User: The target is the Transcription regulator TrmB N-terminal domain-containing protein from unclassified Candidatus Bathyarchaeota.

Target sequence: MLYVKRGSGFCMPLSKFEALVLMALAREGPLTITGIRRHTGISPSAVYTAVRGLRVKGLVVEEQEKEFPFRRFITATEKGLKVAGLLRDVEKLLQGG

Starting antibody Fv, each chain numbered sequentially: VH: EVQLVQSGPELKKPGASVKVSCKASGYTFTSNNMNWVRQAPGQGLEWMGWINTDTGDTTYADDFKGRFVFSLDTSVSTAYLQISSLKAEDTAVYYCERIDGKSNWGQGTLVTVSS VL: DIQVTQSPSSLSASVGDRVTITCITSTDSNGVRNWYQQKPGKVPKLLISGGSTLQPGVPSRFSGSGSGTDFTLTISSLQPEDVATYYCLQSRPTGMTFGQGTKVEIK

Folding the sequences together gives this model.
Amino acid sequence: MLYVKRGSGFCMPLSKFEALVLMALAREGPLTITGIRRHTGISPSAVYTAVRGLRVKGLVVEEQEKEFPFRRFITATEKGLKVAGLLRDVEKLLQGG
Amino acid sequence: EVQLVQSGPELKKPGASVKVSCKASGYTFTSNNMNWVRQAPGQGLEWMGWINTDTGDTTYADDFKGRFVFSLDTSVSTAYLQISSLKAEDTAVYYCERIDGKSNWGQGTLVTVSS
Amino acid sequence: DIQVTQSPSSLSASVGDRVTITCITSTDSNGVRNWYQQKPGKVPKLLISGGSTLQPGVPSRFSGSGSGTDFTLTISSLQPEDVATYYCLQSRPTGMTFGQGTKVEIK
């Protein structure tokens, strides 16, 4: 059986959870981690992992409030909004409408 | 068709309170933050803050912390802006705005504060 | 809050002229940059979202560009119907800030 080097191989652009989180942020605007969990229904660890992956890809940013209660909000970047729009278009095409 | 329909104009005296409503239709009300924007006569747009329509969590711009309170009644898809201890400088048009890749604005509510 | 400085505050140009409006923010937050048009007596209308995405029905003579702390609205060939006040908006995770507006008129 031949070993094929796949270092430059095909990759999925986003994980399922990354896509769910990005779409929630694009729709709702800024959310806390708790807000993201509420809108996506996924576990806290999955949300943290998805947000980190999205940040590395430049699709989200986060910012902490300068005053109490110092909430940490996450929102899509301009690139993130474009990606979310393309995902919405794919979803519409797959649903036929 | 998304619509944001605001309550009618208000004429108030200094020290009174006012409550502006913004009724949403044509989309899922809890899916987007509701923004409030002020425009004094002849002046520019000022972002006042937003309310998360799903959680009720509020964020206020620095100049609007205090006398300005956002609230919701999700059973009738309505957001509210309450302004207490009205001052003459509160005279303005108040808009609600929804942003979801697009932008929808209420028609504006003129609040006039005059002795 | 982040400050947004918009310039010029007003301008007067001829039909067909190229018009440029600039916003400068006090910090580079990698936030979302929008442009709005408000005609006299009307509610504001979103023209450009996310720095460069034209909204449906907006003529292609409108464009948005820029990065970091500077971003620009350009009208490549000013038309009579473009008489309005234009506002930039920077949206960040914790808030938004409008520029003070640019009134555009025809000579």

Model: All structures and binding effects here come from computation, not measurement.

User: Is heavy T58Y expected to enhance or reduce affinity?

Model: It is expected to do neither, so the starting design remains the template. This CDR-H2 residue hydrogen-bonds to target R71 through its backbone, which tyrosine does just as threonine does. Heavy T55 also settles against target R38, without evident benefit.

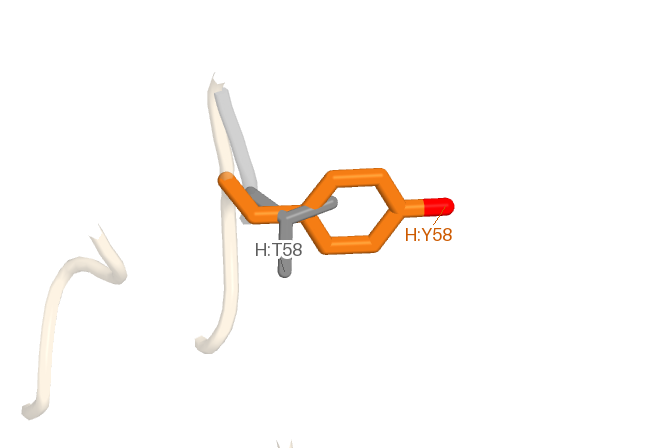
Heavy T58Y, with the old side chain gray and the new one orange; target residues, blue in these close-ups, are too distant to appear here. These views use one predicted model apiece and draw its polar contacts as dashes; only those that persist from model to model count as bonds in the text.

User: Is the light N30R mutant predicted to bind worse than the template?

Model: Yes, far worse. In CDR-L1, N30 rests against target loop residue T77. With arginine there is no reliable model of the complex. The long, charged side chain may not fit, and the swap is dropped.

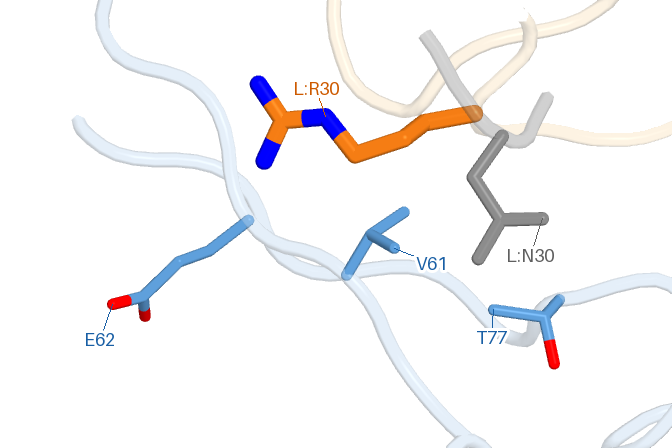
Light N30R overlaid on the template's pose, beside target V61, E62 and T77.

User: How does predicted binding shift, if at all, with heavy T55E and light T94L together?

Model: It shifts upward, and this mutant becomes the template. In CDR-H2, T55 only grazes R38 on a target helix, whereas glutamate lies along it and forms a salt bridge. In CDR-L3, leucine gives up threonine's side-chain hydrogen bond to target E63 but keeps the backbone one, and still nestles against E63, E65 and F73. Light R92 also gains contact with E63. Charge pairing and a greasier neighbor for F73 could both help, but neither swap can be credited alone.

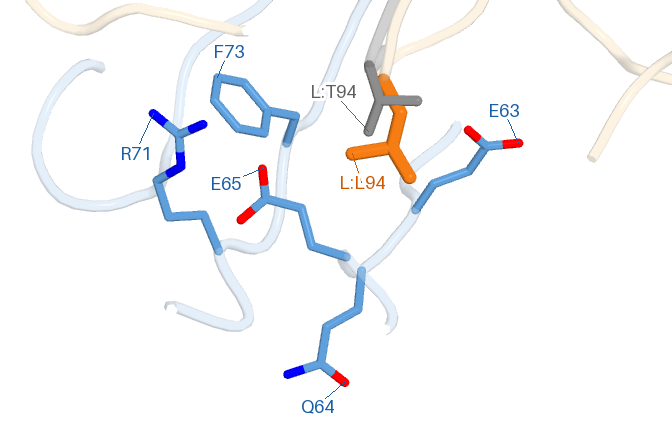
Light T94L with target E63, Q64, E65, R71 and F73.

User: Should light L94Y raise or lower affinity?

Model: It is expected to lower it sharply, so leucine stays. The mutant has no dependable pose. Since threonine and leucine both fit against target E63, E65 and F73, the aromatic ring is probably too bulky.

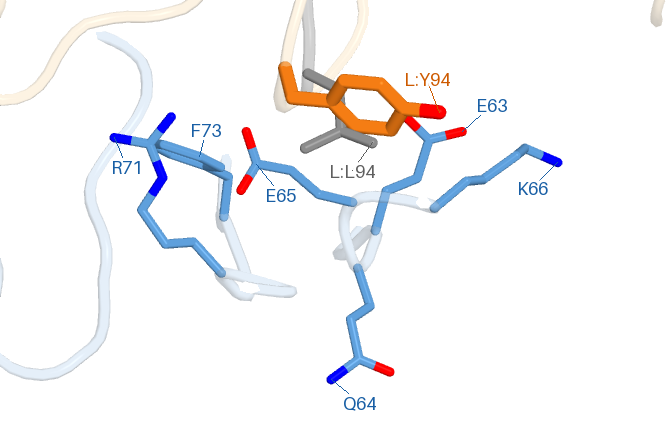
Light L94Y with target E63, Q64, E65, K66, R71 and F73.

User: Does light R33K bind worse than the template in the predictions?

Model: Yes, it is worse, and arginine is kept. This CDR-L1 residue makes a backbone hydrogen bond and a salt bridge with E78 on a target helix. Lysine keeps the hydrogen bond and touches E78, but loses the bridge. Arginine's longer reach and broad charged tip seem to matter.

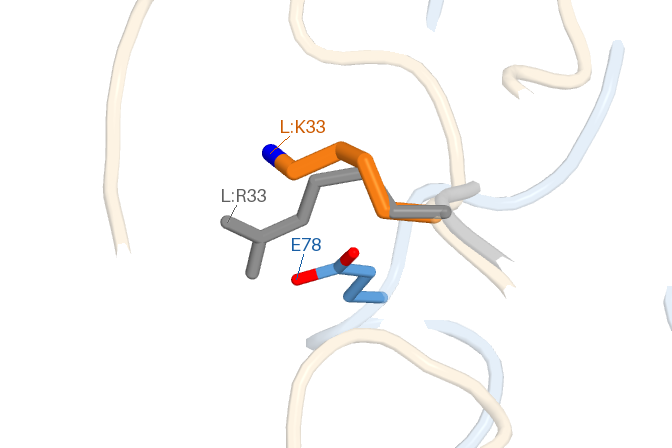
Light R33K beside target E78.

User: Which way, if any, do light R33Y and light P93V together move computed binding?

Model: Far downward, and neither is kept. Tyrosine removes the charge that pairs with target E78. Valine replaces a CDR-L3 proline seated on target strand residues V61, E62, E63, F73 and T75. No trustworthy pose emerges, and this mutant cannot separate the two effects.

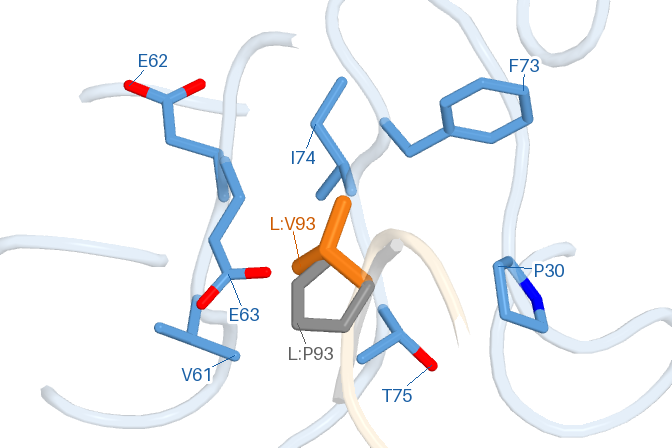
Light P93V overlaid on the template's pose, with target P30, V61 to E63 and F73 to T75.

User: Is light P93V alone expected to enhance or reduce affinity?

Model: It is expected to reduce it greatly, so proline stays. The binding mode is again uncertain, even with light R33 intact. Valine is hydrophobic and similar in size, which suggests that the target's strands need proline's ring shape or the loop geometry it imposes.

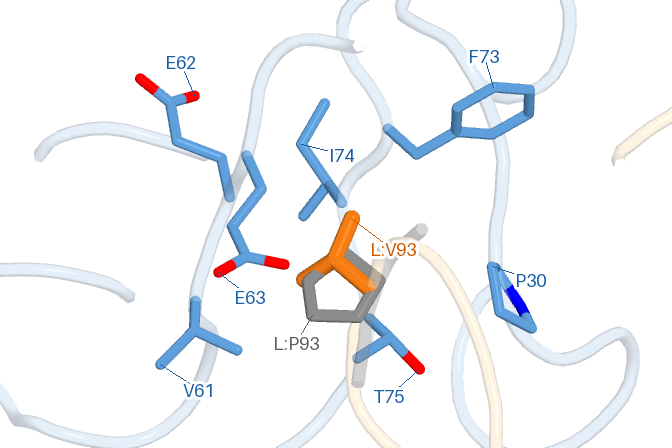
Light P93V with target P30, V61 to E63 and F73 to T75.

User: Is heavy E55T with light P93V a worse predicted binder than the template?

Model: Yes, much worse, and the template stands. The reversion removes the acid that pairs with target R38, valine again replaces the proline, and the complex cannot be placed reliably. Because P93V is so damaging alone, this says little about heavy E55.

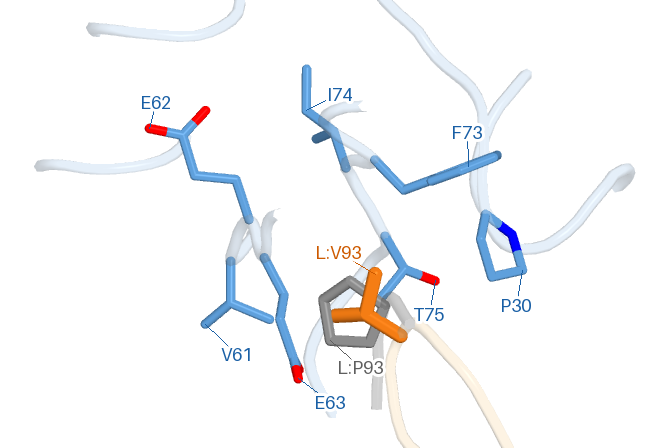
Light P93V in the double mutant, with target P30, V61 to E63 and F73 to T75.

User: Does modelled binding shift with light R92K?

Model: It shifts downward, so arginine remains. At this CDR-L3 position, both residues lie against target E63 and form a salt bridge with it. The contacts do not explain the loss.

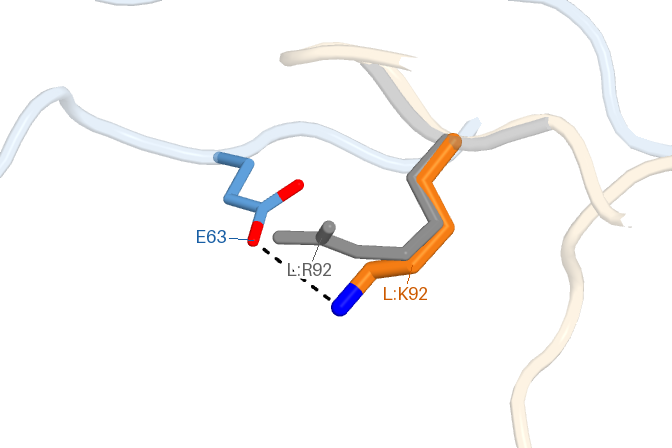
Light R92K beside target E63.

User: Is heavy D54Q likely to strengthen or weaken affinity?

Model: Neither is predicted, and the template is unchanged. In this template, D54 in CDR-H2 hydrogen-bonds to H39 on a target helix. Glutamine preserves that bond and leans against the histidine, so a negative charge seems dispensable here.

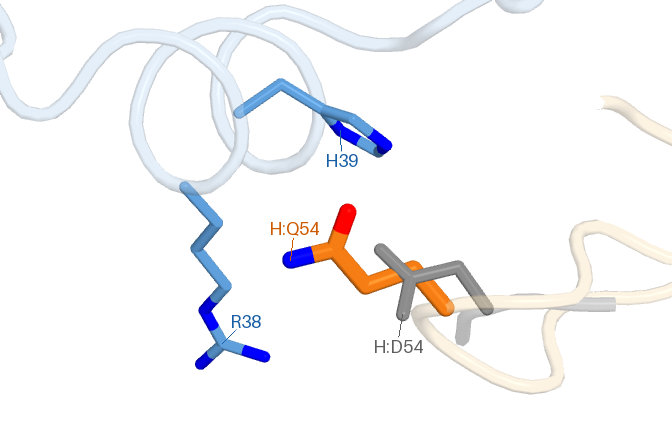
Heavy D54Q near target R38 and H39.

User: Is light R92N predicted to be worse than the template?

Model: Yes, by a wide margin, and it is set aside. Asparagine is short and neutral, so it cannot reproduce the salt bridge to target E63, and the mutant yields no convincing pose. Together with the smaller loss for lysine, this suggests that charge matters and arginine supplies it best.

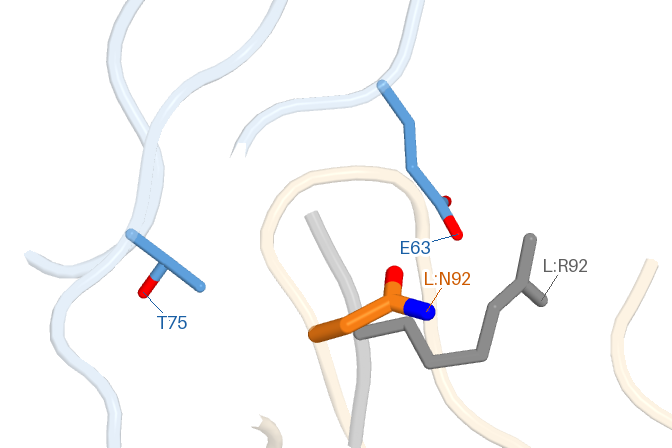
Light R92N overlaid on the template's pose, near target E63 and T75.

User: What does heavy T59L do to predicted binding?

Model: It shifts it upward, making this the new template. Threonine in CDR-H2 hydrogen-bonds to target R71, while leucine merely brushes E65 and R71. Meanwhile, heavy W50 gains contact with target F73. The benefit may be indirect, with better aromatic packing outweighing the lost bond.

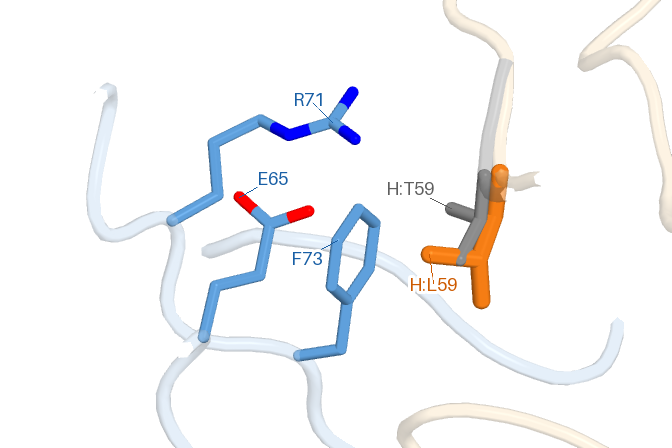
Heavy T59L with target E65, R71 and F73.

User: Is heavy N33R expected to enhance or reduce affinity?

Model: It is expected to enhance it, and the template takes this swap too. Asparagine in CDR-H1 hardly reaches target E28 and P30. Arginine hydrogen-bonds to the backbone of both and rests against P30, where a helix gives way to a loop. Its length and hydrogen-bond donors probably suit those backbone carbonyls. Elsewhere, heavy D57 gains a salt bridge with target R71, and light V32 loses contact with T77.

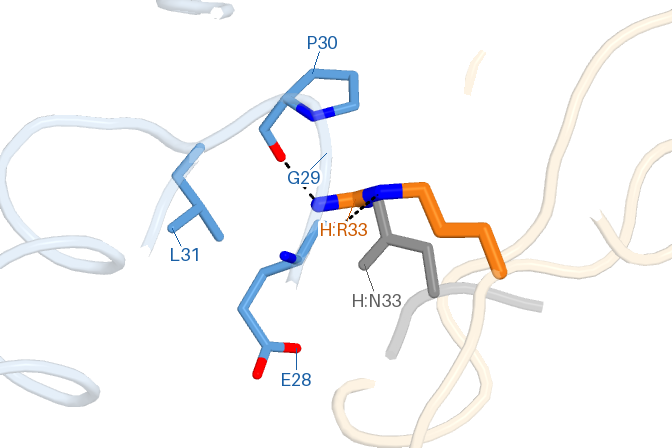
Heavy N33R with target E28, G29, P30 and L31.

User: Does light P93N come out worse than the template for computed binding?

Model: Yes, far worse, so proline is retained. Asparagine makes a backbone hydrogen bond to target E63 but loses the proline's broad contact with the strands. Heavy T58 also loses its bond to target R71, and light N30 leaves V61 and T77, although heavy D57 now presses against R71. As with valine, removing the ring seems to unsettle the wider interface.

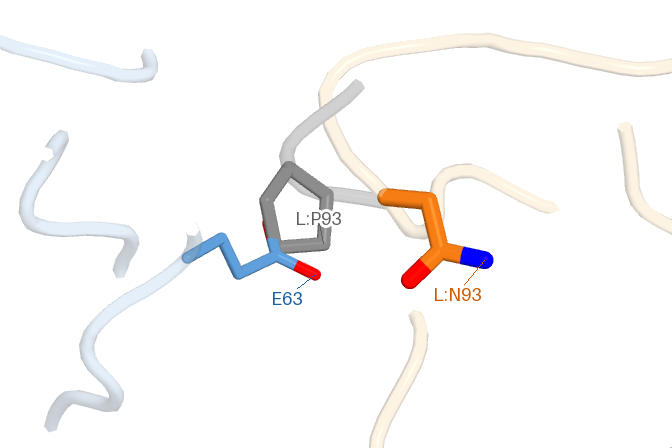
Light P93N near target E63, with the template overlaid on the mutant's pose.

User: How does predicted binding shift, if at all, with heavy D54E?

Model: It doesn't shift appreciably, and aspartate stays. D54 now forms a salt bridge with target R38. Glutamate keeps it but also comes close to the like charge of target E28, and the extra length brings no apparent gain.

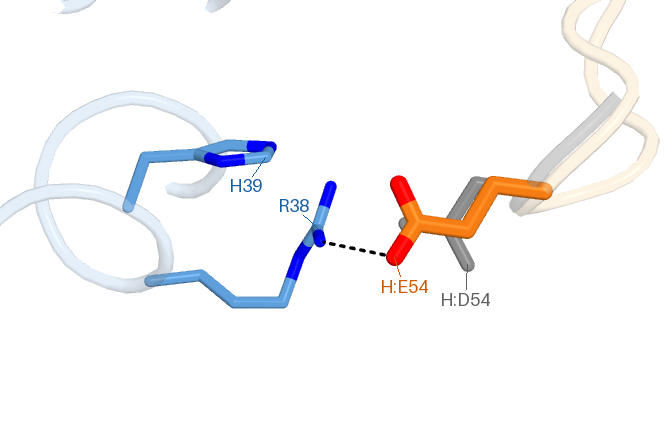
Heavy D54E near target R38 and H39.

User: Which design is best overall?

Model: The one carrying heavy N33R, T55E and T59L with light T94L. It is predicted to bind far better than the start, with a confidently modelled interface.

Final sequence: VH: EVQLVQSGPELKKPGASVKVSCKASGYTFTSNRMNWVRQAPGQGLEWMGWINTDEGDTLYADDFKGRFVFSLDTSVSTAYLQISSLKAEDTAVYYCERIDGKSNWGQGTLVTVSS VL: DIQVTQSPSSLSASVGDRVTITCITSTDSNGVRNWYQQKPGKVPKLLISGGSTLQPGVPSRFSGSGSGTDFTLTISSLQPEDVATYYCLQSRPLGMTFGQGTKVEIK

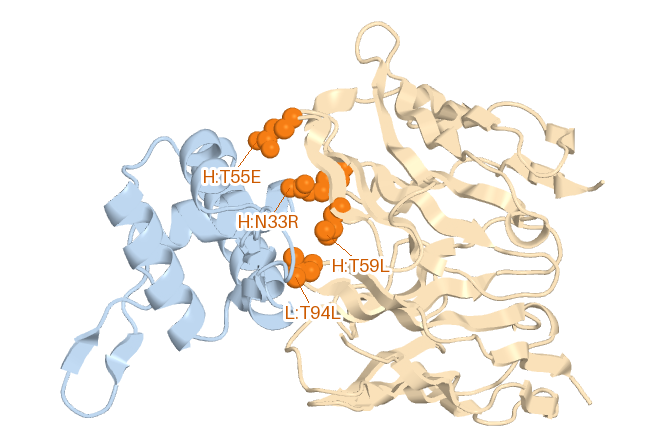
The final complex, with the target pale blue, the binder pale orange and the side chains that differ from the start as orange spheres.

User: What does this target want from a binder?

Model: The predictions favor proline at light 93, seated on the target's strands, flanked by arginine at light 92 for target E63 and leucine at light 94 beside F73. They favor arginine at light 33 for target E78, with the small N30 and V32 fitting against the surface nearby.

On the heavy chain, they favor arginine at 33 to reach the backbone of target E28 and P30, and leucine at 59, with W50 against P30 and F73. Acids at heavy 54, 55 and 57 meet target R38 and R71, though 54 also accepts glutamine, and the evidence for E55 is shared with light L94. Heavy 58 binds through its backbone and tolerates tyrosine.

The swaps to avoid, by these predictions, are in the light chain: replacing P93, trading R33 or R92 even for lysine, and adding bulk such as arginine at 30 or tyrosine at 94.